Scientist: The target is the polymerase beta nucleotidyltransferase domain-containing protein from Desulfobacteraceae bacterium IS3: MEKNRISFLSIEYERKYLDMIRCMTLRIFQGHDCTIFLFGSRAEGKFQRGSDYDIGVSGLDEPTFFRLKARLSDEVEESLIPYKADVVNFDKVSEDFKNIALRNTVLWKRN

The starting nanobody, numbered sequentially along its chain, is: QVQLQESGGGLVQPGGSLRLSCAASGTIDDDDFMGWYRQAPGKERELVASILDDDLALYAESVEGRFTISRDNVKNTLYLQMNSLKPEDTAMYYCRDTWNGSWGQGTQVTVSS

Colleague: Every structure and every shift in binding here comes from computation, with no measurement to confirm it.

Scientist: The first design changes S to I at position 50, in CDR2, where the serine only grazes the target's M20 and L80. Would it bind better or worse than the start?

Colleague: Better, by prediction, so it becomes the current lead. The isoleucine rests against target M20, and in this setting the added nonpolar contact probably helps.

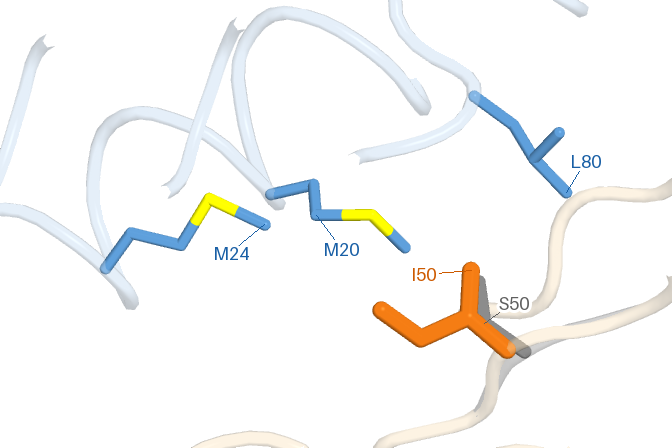
S to I at position 50, with the old side chain gray, the new one orange, and target M20, M24 and L80 blue. Only one of the repeated predictions is pictured each time, with dashes for its possible hydrogen bonds; the description keeps to bonds found in a majority of the models.

Scientist: In CDR3, the binder's W99 lies against target R27, I28 and R71. How does W to Y at position 99 compare with the current lead?

Colleague: It is predicted to underperform badly, with no reliable bound arrangement. The smaller ring may fill that site less well in this particular sequence, though there are no contacts to check that against.

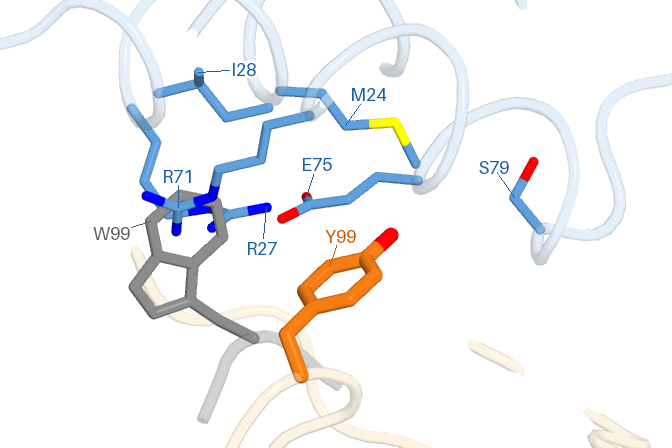
W to Y at position 99, beside target R27, I28, R71 and E75.

Scientist: Next come D to E at position 29, L to G at 56 and L to F at 58. The binder's D29 has no lasting contact, its L56 touches target K16, D19 and M20, and its L58 sits among target Y13, K16, Y17, M20 and L80. How well does it bind afterward?

Colleague: Far less well, the prediction says, and no dependable complex emerges. Glycine removes a packing side chain and phenylalanine may crowd a snug site, but the three effects can't be separated.

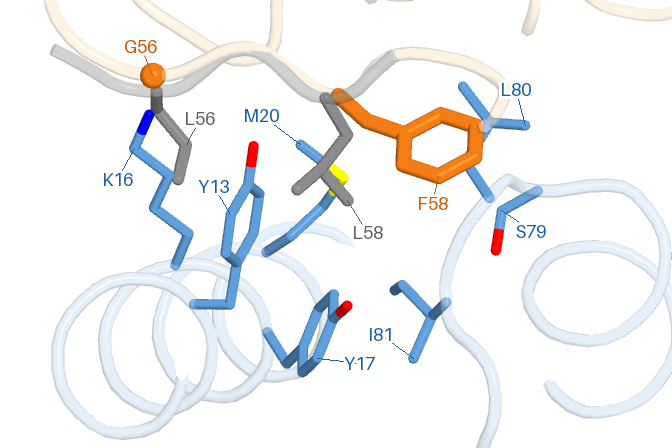
L to F at position 58 and L to G at 56, overlaid on the earlier pose near target Y13, K16, Y17, M20 and L80.

Scientist: Take F to L at position 33, in CDR1, with T to S at 98. The phenylalanine covers target M20, C23 and M24, while the threonine brushes target E75. Is the pair an improvement or a liability?

Colleague: A predicted liability. The leucine only skims target M24 and E75, and the serine stays marginal. The binder gains a salt bridge from D29 to target R27 and contact from I50 to target S79, apparently too little to offset the lost ring packing.

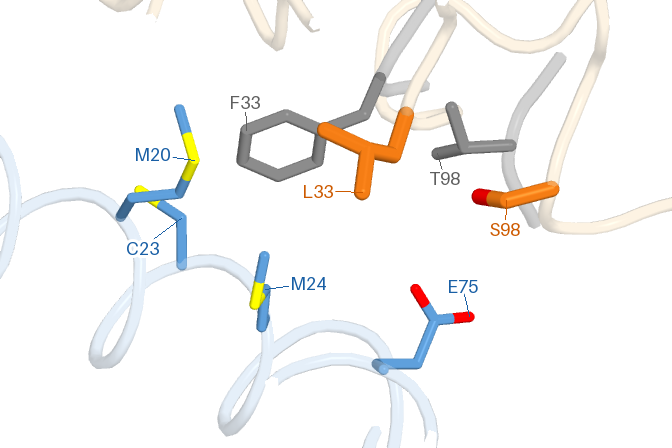
F to L at position 33 and T to S at 98, with target M20, C23, M24 and E75.

Scientist: A quick check on D to A at position 31 plus W to Y at 99. The aspartate has a backbone hydrogen bond with target R27, and the tryptophan meets target R27, I28 and R71. Gain, loss or wash?

Colleague: A large computed loss, without a trustworthy placement. The tyrosine does that alone, so this says little about the alanine.

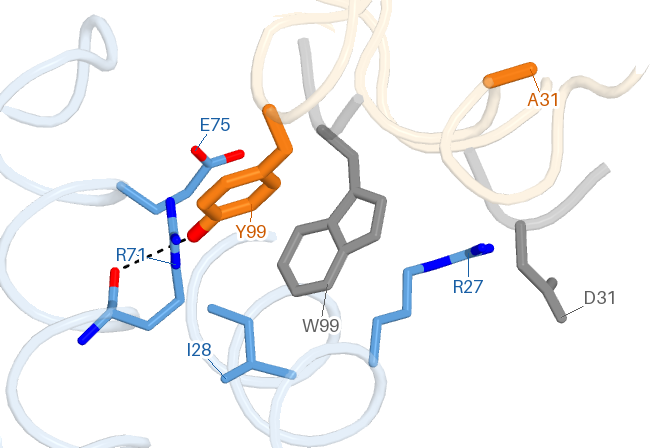
W to Y at position 99 and D to A at 31, near target R27, I28, R71 and E75.

Scientist: Suppose W to Y at position 99, at that same site, comes with R to K at 96, where the arginine has no regular partner on the target. Better or worse than the current lead?

Colleague: Much worse in the prediction, and again the binding geometry is uncertain. Lysine keeps the positive charge but doesn't rescue the tyrosine.

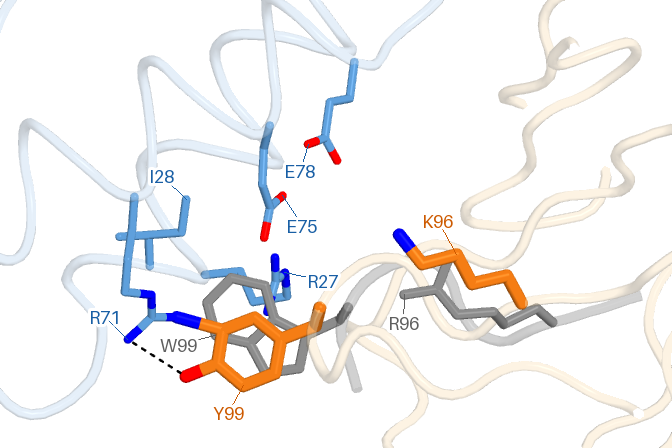
W to Y at position 99 and R to K at 96, with target R27, R71, E75 and E78.

Scientist: Evaluate F to L at position 33 with Y to R at 59. The phenylalanine lies on target M20, C23 and M24, and the tyrosine just reaches target L80.

Colleague: It is expected to fall far short of the current lead, with no settled pose. Lost ring packing and a new charge near a nonpolar patch could both contribute.

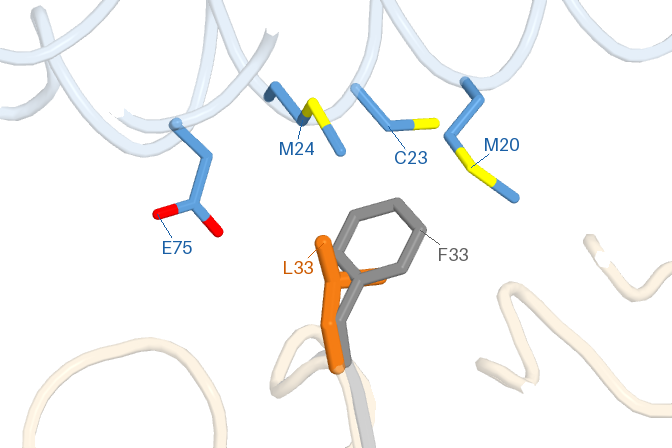
F to L at position 33, laid onto the earlier pose beside target M20, C23, M24 and E75.

Scientist: Now D to Y at position 31, F to Q at 33 and Y to K at 59. The old residues supply, respectively, the backbone hydrogen bond with target R27, the cover over target M20, C23 and M24, and a faint touch on target L80. How does binding fare?

Colleague: It is modelled as far poorer than before, and the binder can't be placed with confidence. Polar glutamine seems a poor partner for methionines, although it isn't tested alone.

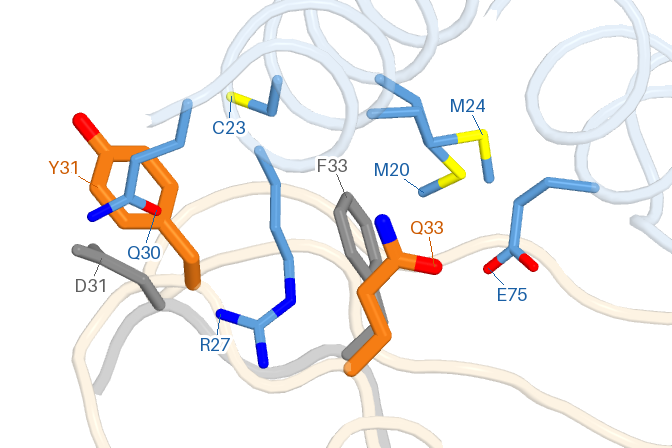
F to Q at position 33 and D to Y at 31, superimposed on the earlier pose with target M20, C23, M24 and R27.

Scientist: What about F to L at position 33 by itself, taking the ring off target M20, C23 and M24? Does it help or hurt?

Colleague: It hurts predicted binding. Of those partners, leucine keeps only M20. The binder's I50 picks up target S79 and its L52 picks up target M20, but with these neighbours the smaller side chain seems to leave the helix less well covered.

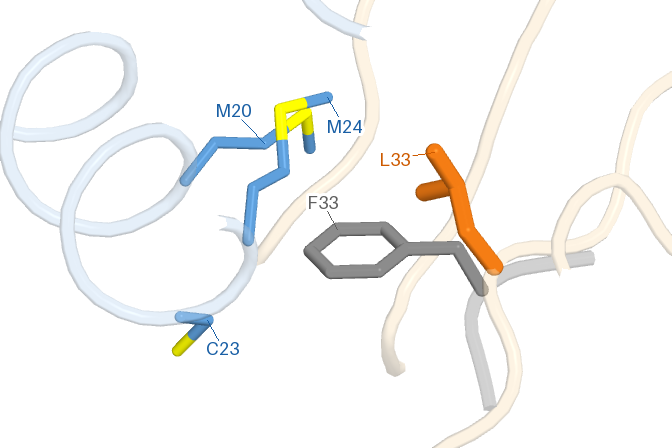
F to L at position 33, facing target M20, C23 and M24.

Scientist: Another design has D to S at position 29, Y to W at 59 and N to P at 100. The tyrosine grazes target L80, and the other two make no steady contact. Gain, loss or wash?

Colleague: A heavy predicted loss, with no credible bound structure. The old contacts don't explain it. Proline might distort CDR3, or tryptophan might be too bulky.

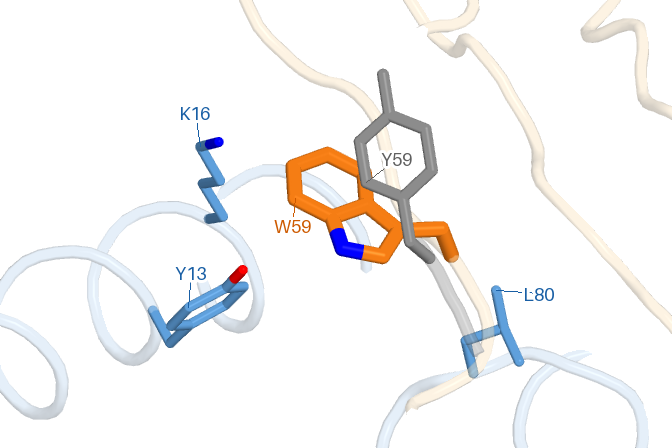
Y to W at position 59, placed on the earlier pose near target Y13, K16 and L80.

Scientist: Consider L to V at position 58 and T to Y at 98. The leucine nestles among target Y13, K16, Y17, M20 and L80, while the threonine hardly meets target E75. Would that bind better or worse?

Colleague: Far worse, as computed, and its placement is unresolved. Valine may be too short for the leucine's site, but the large tyrosine could also interfere. The current lead still carries only I50.

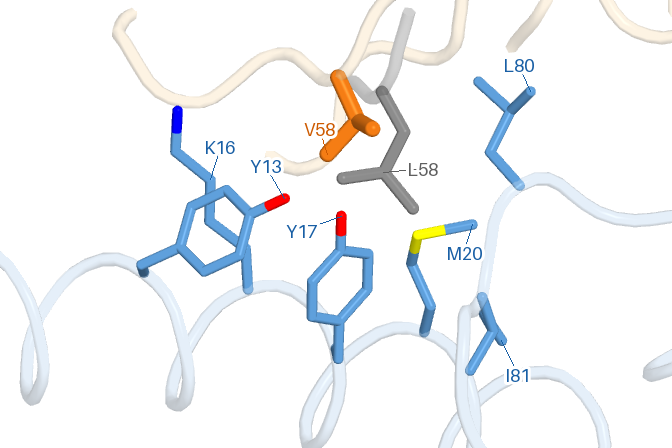
L to V at position 58, among target Y13, K16, Y17, M20, L80 and I81.

Scientist: Assess F to L at position 33, I back to S at 50, and W to Y at 99 together. The phenylalanine contacts target M20, C23 and M24, the isoleucine target M20, and the tryptophan target R27, I28 and R71.

Colleague: It is predicted to outperform the current lead by a wide margin, and all three are carried forward. The binder's Y99 keeps the tryptophan's partners and adds backbone hydrogen bonds with target R71 and E75. Its L33 moves to target S79, and S50 only brushes target M20 and L80. Binder D29 now lies against target R27 and forms a salt bridge, while D31 loses its backbone bond there, and binder L52 gains target M20.

Scientist: Why would that be, when the leucine and tyrosine each lose alone?

Colleague: Their effects evidently depend on their neighbours. Every earlier design with either also has I50, and none has both. Shrinking all three side chains may let the binder settle differently, but no single replacement can take the credit.

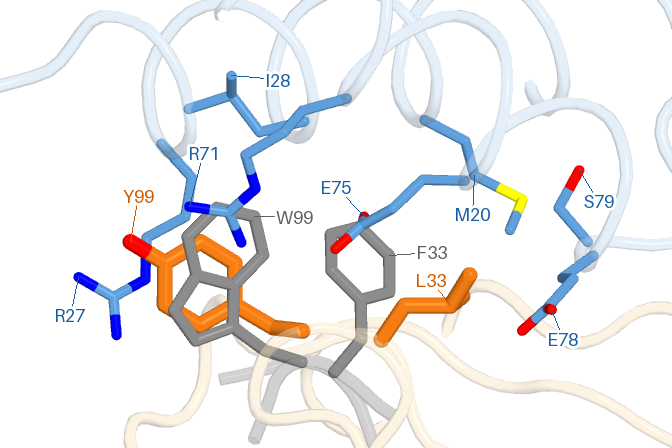
W to Y at position 99 and F to L at 33, with target M20, R27, I28, R71, E75 and S79.

Scientist: From there, take Y to R at position 99, replacing the ring on target R27, I28 and R71. How well does it bind then?

Colleague: Much less well, according to the prediction. The arginine finds no stable contact, and binder D29 and D32 lose their salt bridges to target R27, although D31 regains its backbone bond and L33 reaches target M24. A positive side chain is probably unwelcome between the target's arginines.

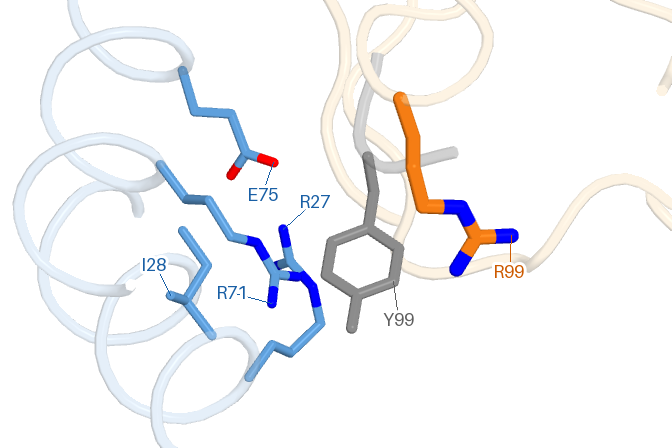
Y to R at position 99, beside target R27, I28, R71 and E75.

Scientist: Y to S at position 99 removes the same ring from that site. Improvement or liability?

Colleague: A computed liability, though milder than arginine. Serine hydrogen-bonds to target R27 and E75, with the same losses and gains elsewhere as in the arginine design. Those polar bonds apparently can't replace a ring's packing.

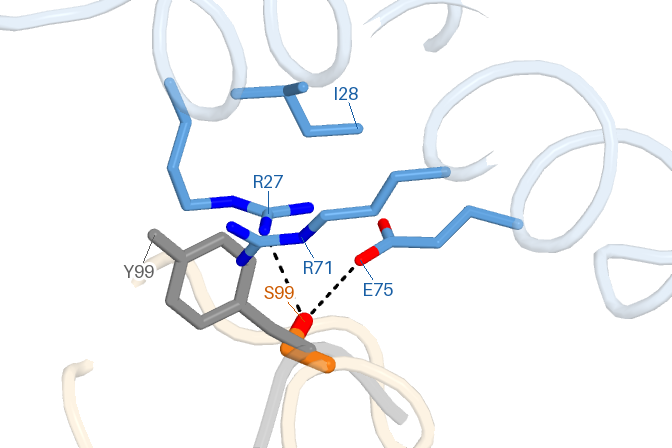
Y to S at position 99, with target R27, I28, R71 and E75.

Scientist: Then D to Y at position 31, T to N at 98 and Y to F at 99. In the current lead, the aspartate touches target R27, the threonine rests on target E75 and E78, and the tyrosine has its ring packing and backbone bonds with target R71 and E75. Gain, loss or wash?

Colleague: A predicted wash, so the current lead stays. Binder Y31 touches target C23 and R27, while N98 only skims target E78. Binder F99 keeps the packing and the bond with target R71 but loses the one with E75. The ring may matter more than the hydroxyl, though gains and losses could be cancelling.

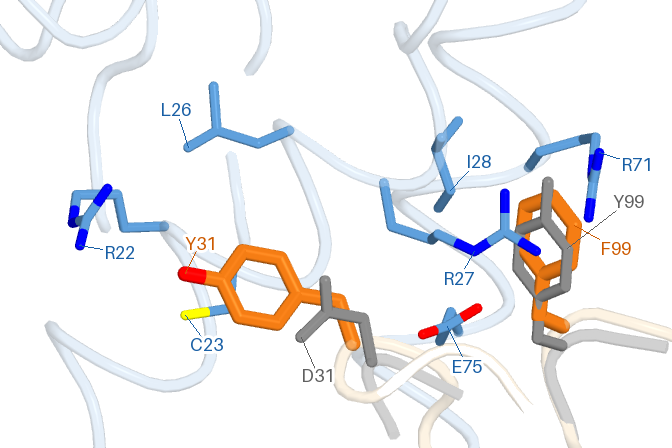
Y to F at position 99 and D to Y at 31, near target C23, R27, I28, R71 and E75.

Scientist: Next is L to V at position 52 with R to K at 96. The leucine sits on target M20 and C23, and the arginine now has a salt bridge to target E78. Better or worse than the current lead?

Colleague: Better, as modelled, and both replacements are kept. Valine lies on target C23 and M24, and lysine preserves the salt bridge. Binder D31 adds target C23, and binder L33 adds target M24. The shorter valine may let CDR1 sit closer to the helix, but its effect isn't isolated from the lysine's.

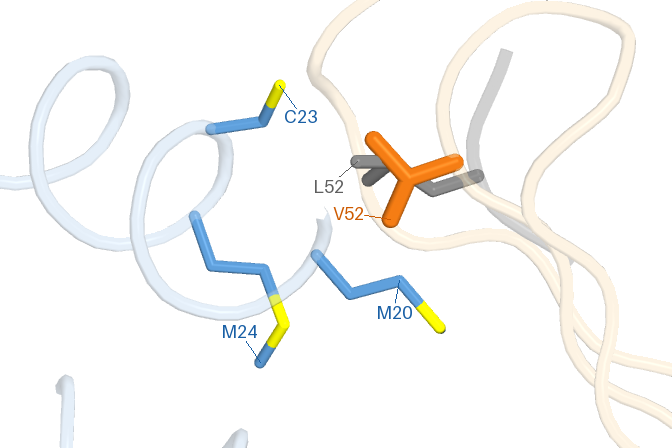
L to V at position 52, against target M20, C23 and M24.

Scientist: How do you rate D to Y at position 31, L to T at 56 and Y to R at 99? The aspartate contacts target C23 and R27, the leucine target K16, D19 and M20, and the tyrosine target R27, I28 and R71.

Colleague: It is expected to trail the current lead badly, with no convincing pose. Arginine at 99 is damaging alone in the previous lead, so it is the likeliest cause, and threonine may cost packing too.

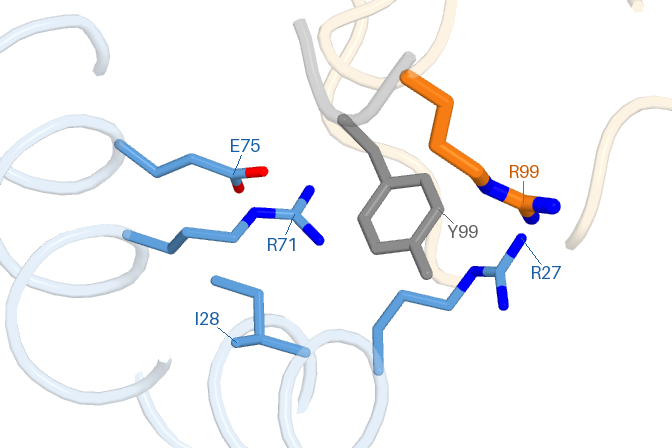
Y to R at position 99, overlaid on the earlier pose with target R27, I28, R71 and E75.

Scientist: Take D to S at position 31, S to K at 50 and V to I at 52. The aspartate touches target C23 and R27, the serine sits against target S79 and hydrogen-bonds to its backbone, and the valine meets target C23 and M24. How well does this design bind?

Colleague: Far less well, by prediction, and no reliable complex forms. A long, charged lysine may not fit where serine does, though the other replacements could share the blame.

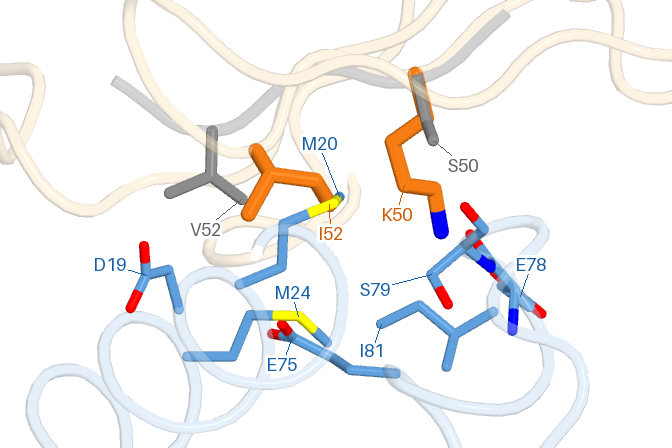
V to I at position 52 and S to K at 50, laid onto the earlier pose near target M20, M24, E78 and S79.

Scientist: Which design comes out best overall?

Colleague: The one with F to L at position 33, L to V at 52, R to K at 96 and W to Y at 99, with the original S50 restored. It is predicted to bind far better than the start, with a confidently modelled interface: QVQLQESGGGLVQPGGSLRLSCAASGTIDDDDLMGWYRQAPGKERELVASIVDDDLALYAESVEGRFTISRDNVKNTLYLQMNSLKPEDTAMYYCKDTYNGSWGQGTQVTVSS

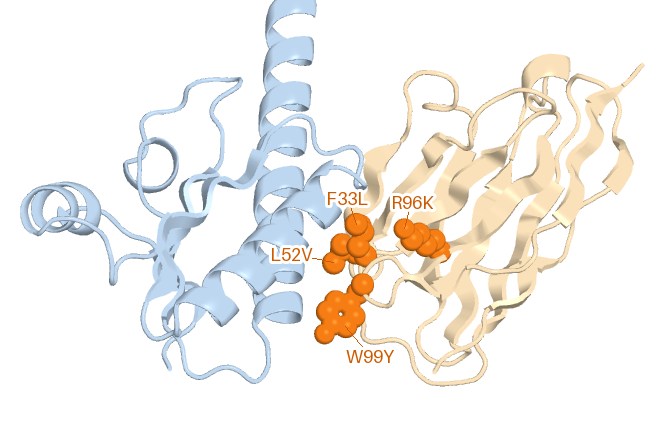
The whole final complex, with the target pale blue, the binder pale orange and the side chains that differ from the start as orange spheres.

Scientist: So what does this target want from a binder?

Colleague: The predictions favor nonpolar cover for the target surface running from Y13 to M24 and for its loop around L80. The binder supplies that with leucines at 33, 47, 56 and 58 and valine at 52, supported by hydrogen bonds from E64 to target Y13 and, through the backbone, from A57 to target K16. They also favor an aromatic ring at binder position 99 against target R27, I28 and R71, acidic residues at 29 and 32 for target R27, and a positive residue at 96 for target E78.

They disfavor arginine or serine at binder position 99. Lysine at 50, glutamine at 33 and replacements at 56, 58 or 59 also look risky, though those appear only in combinations. Finally, positions 33, 50 and 99 are best chosen together: isoleucine at 50 is favored alongside F33 and W99, but the smaller set of L33, S50 and Y99 is predicted to do far better.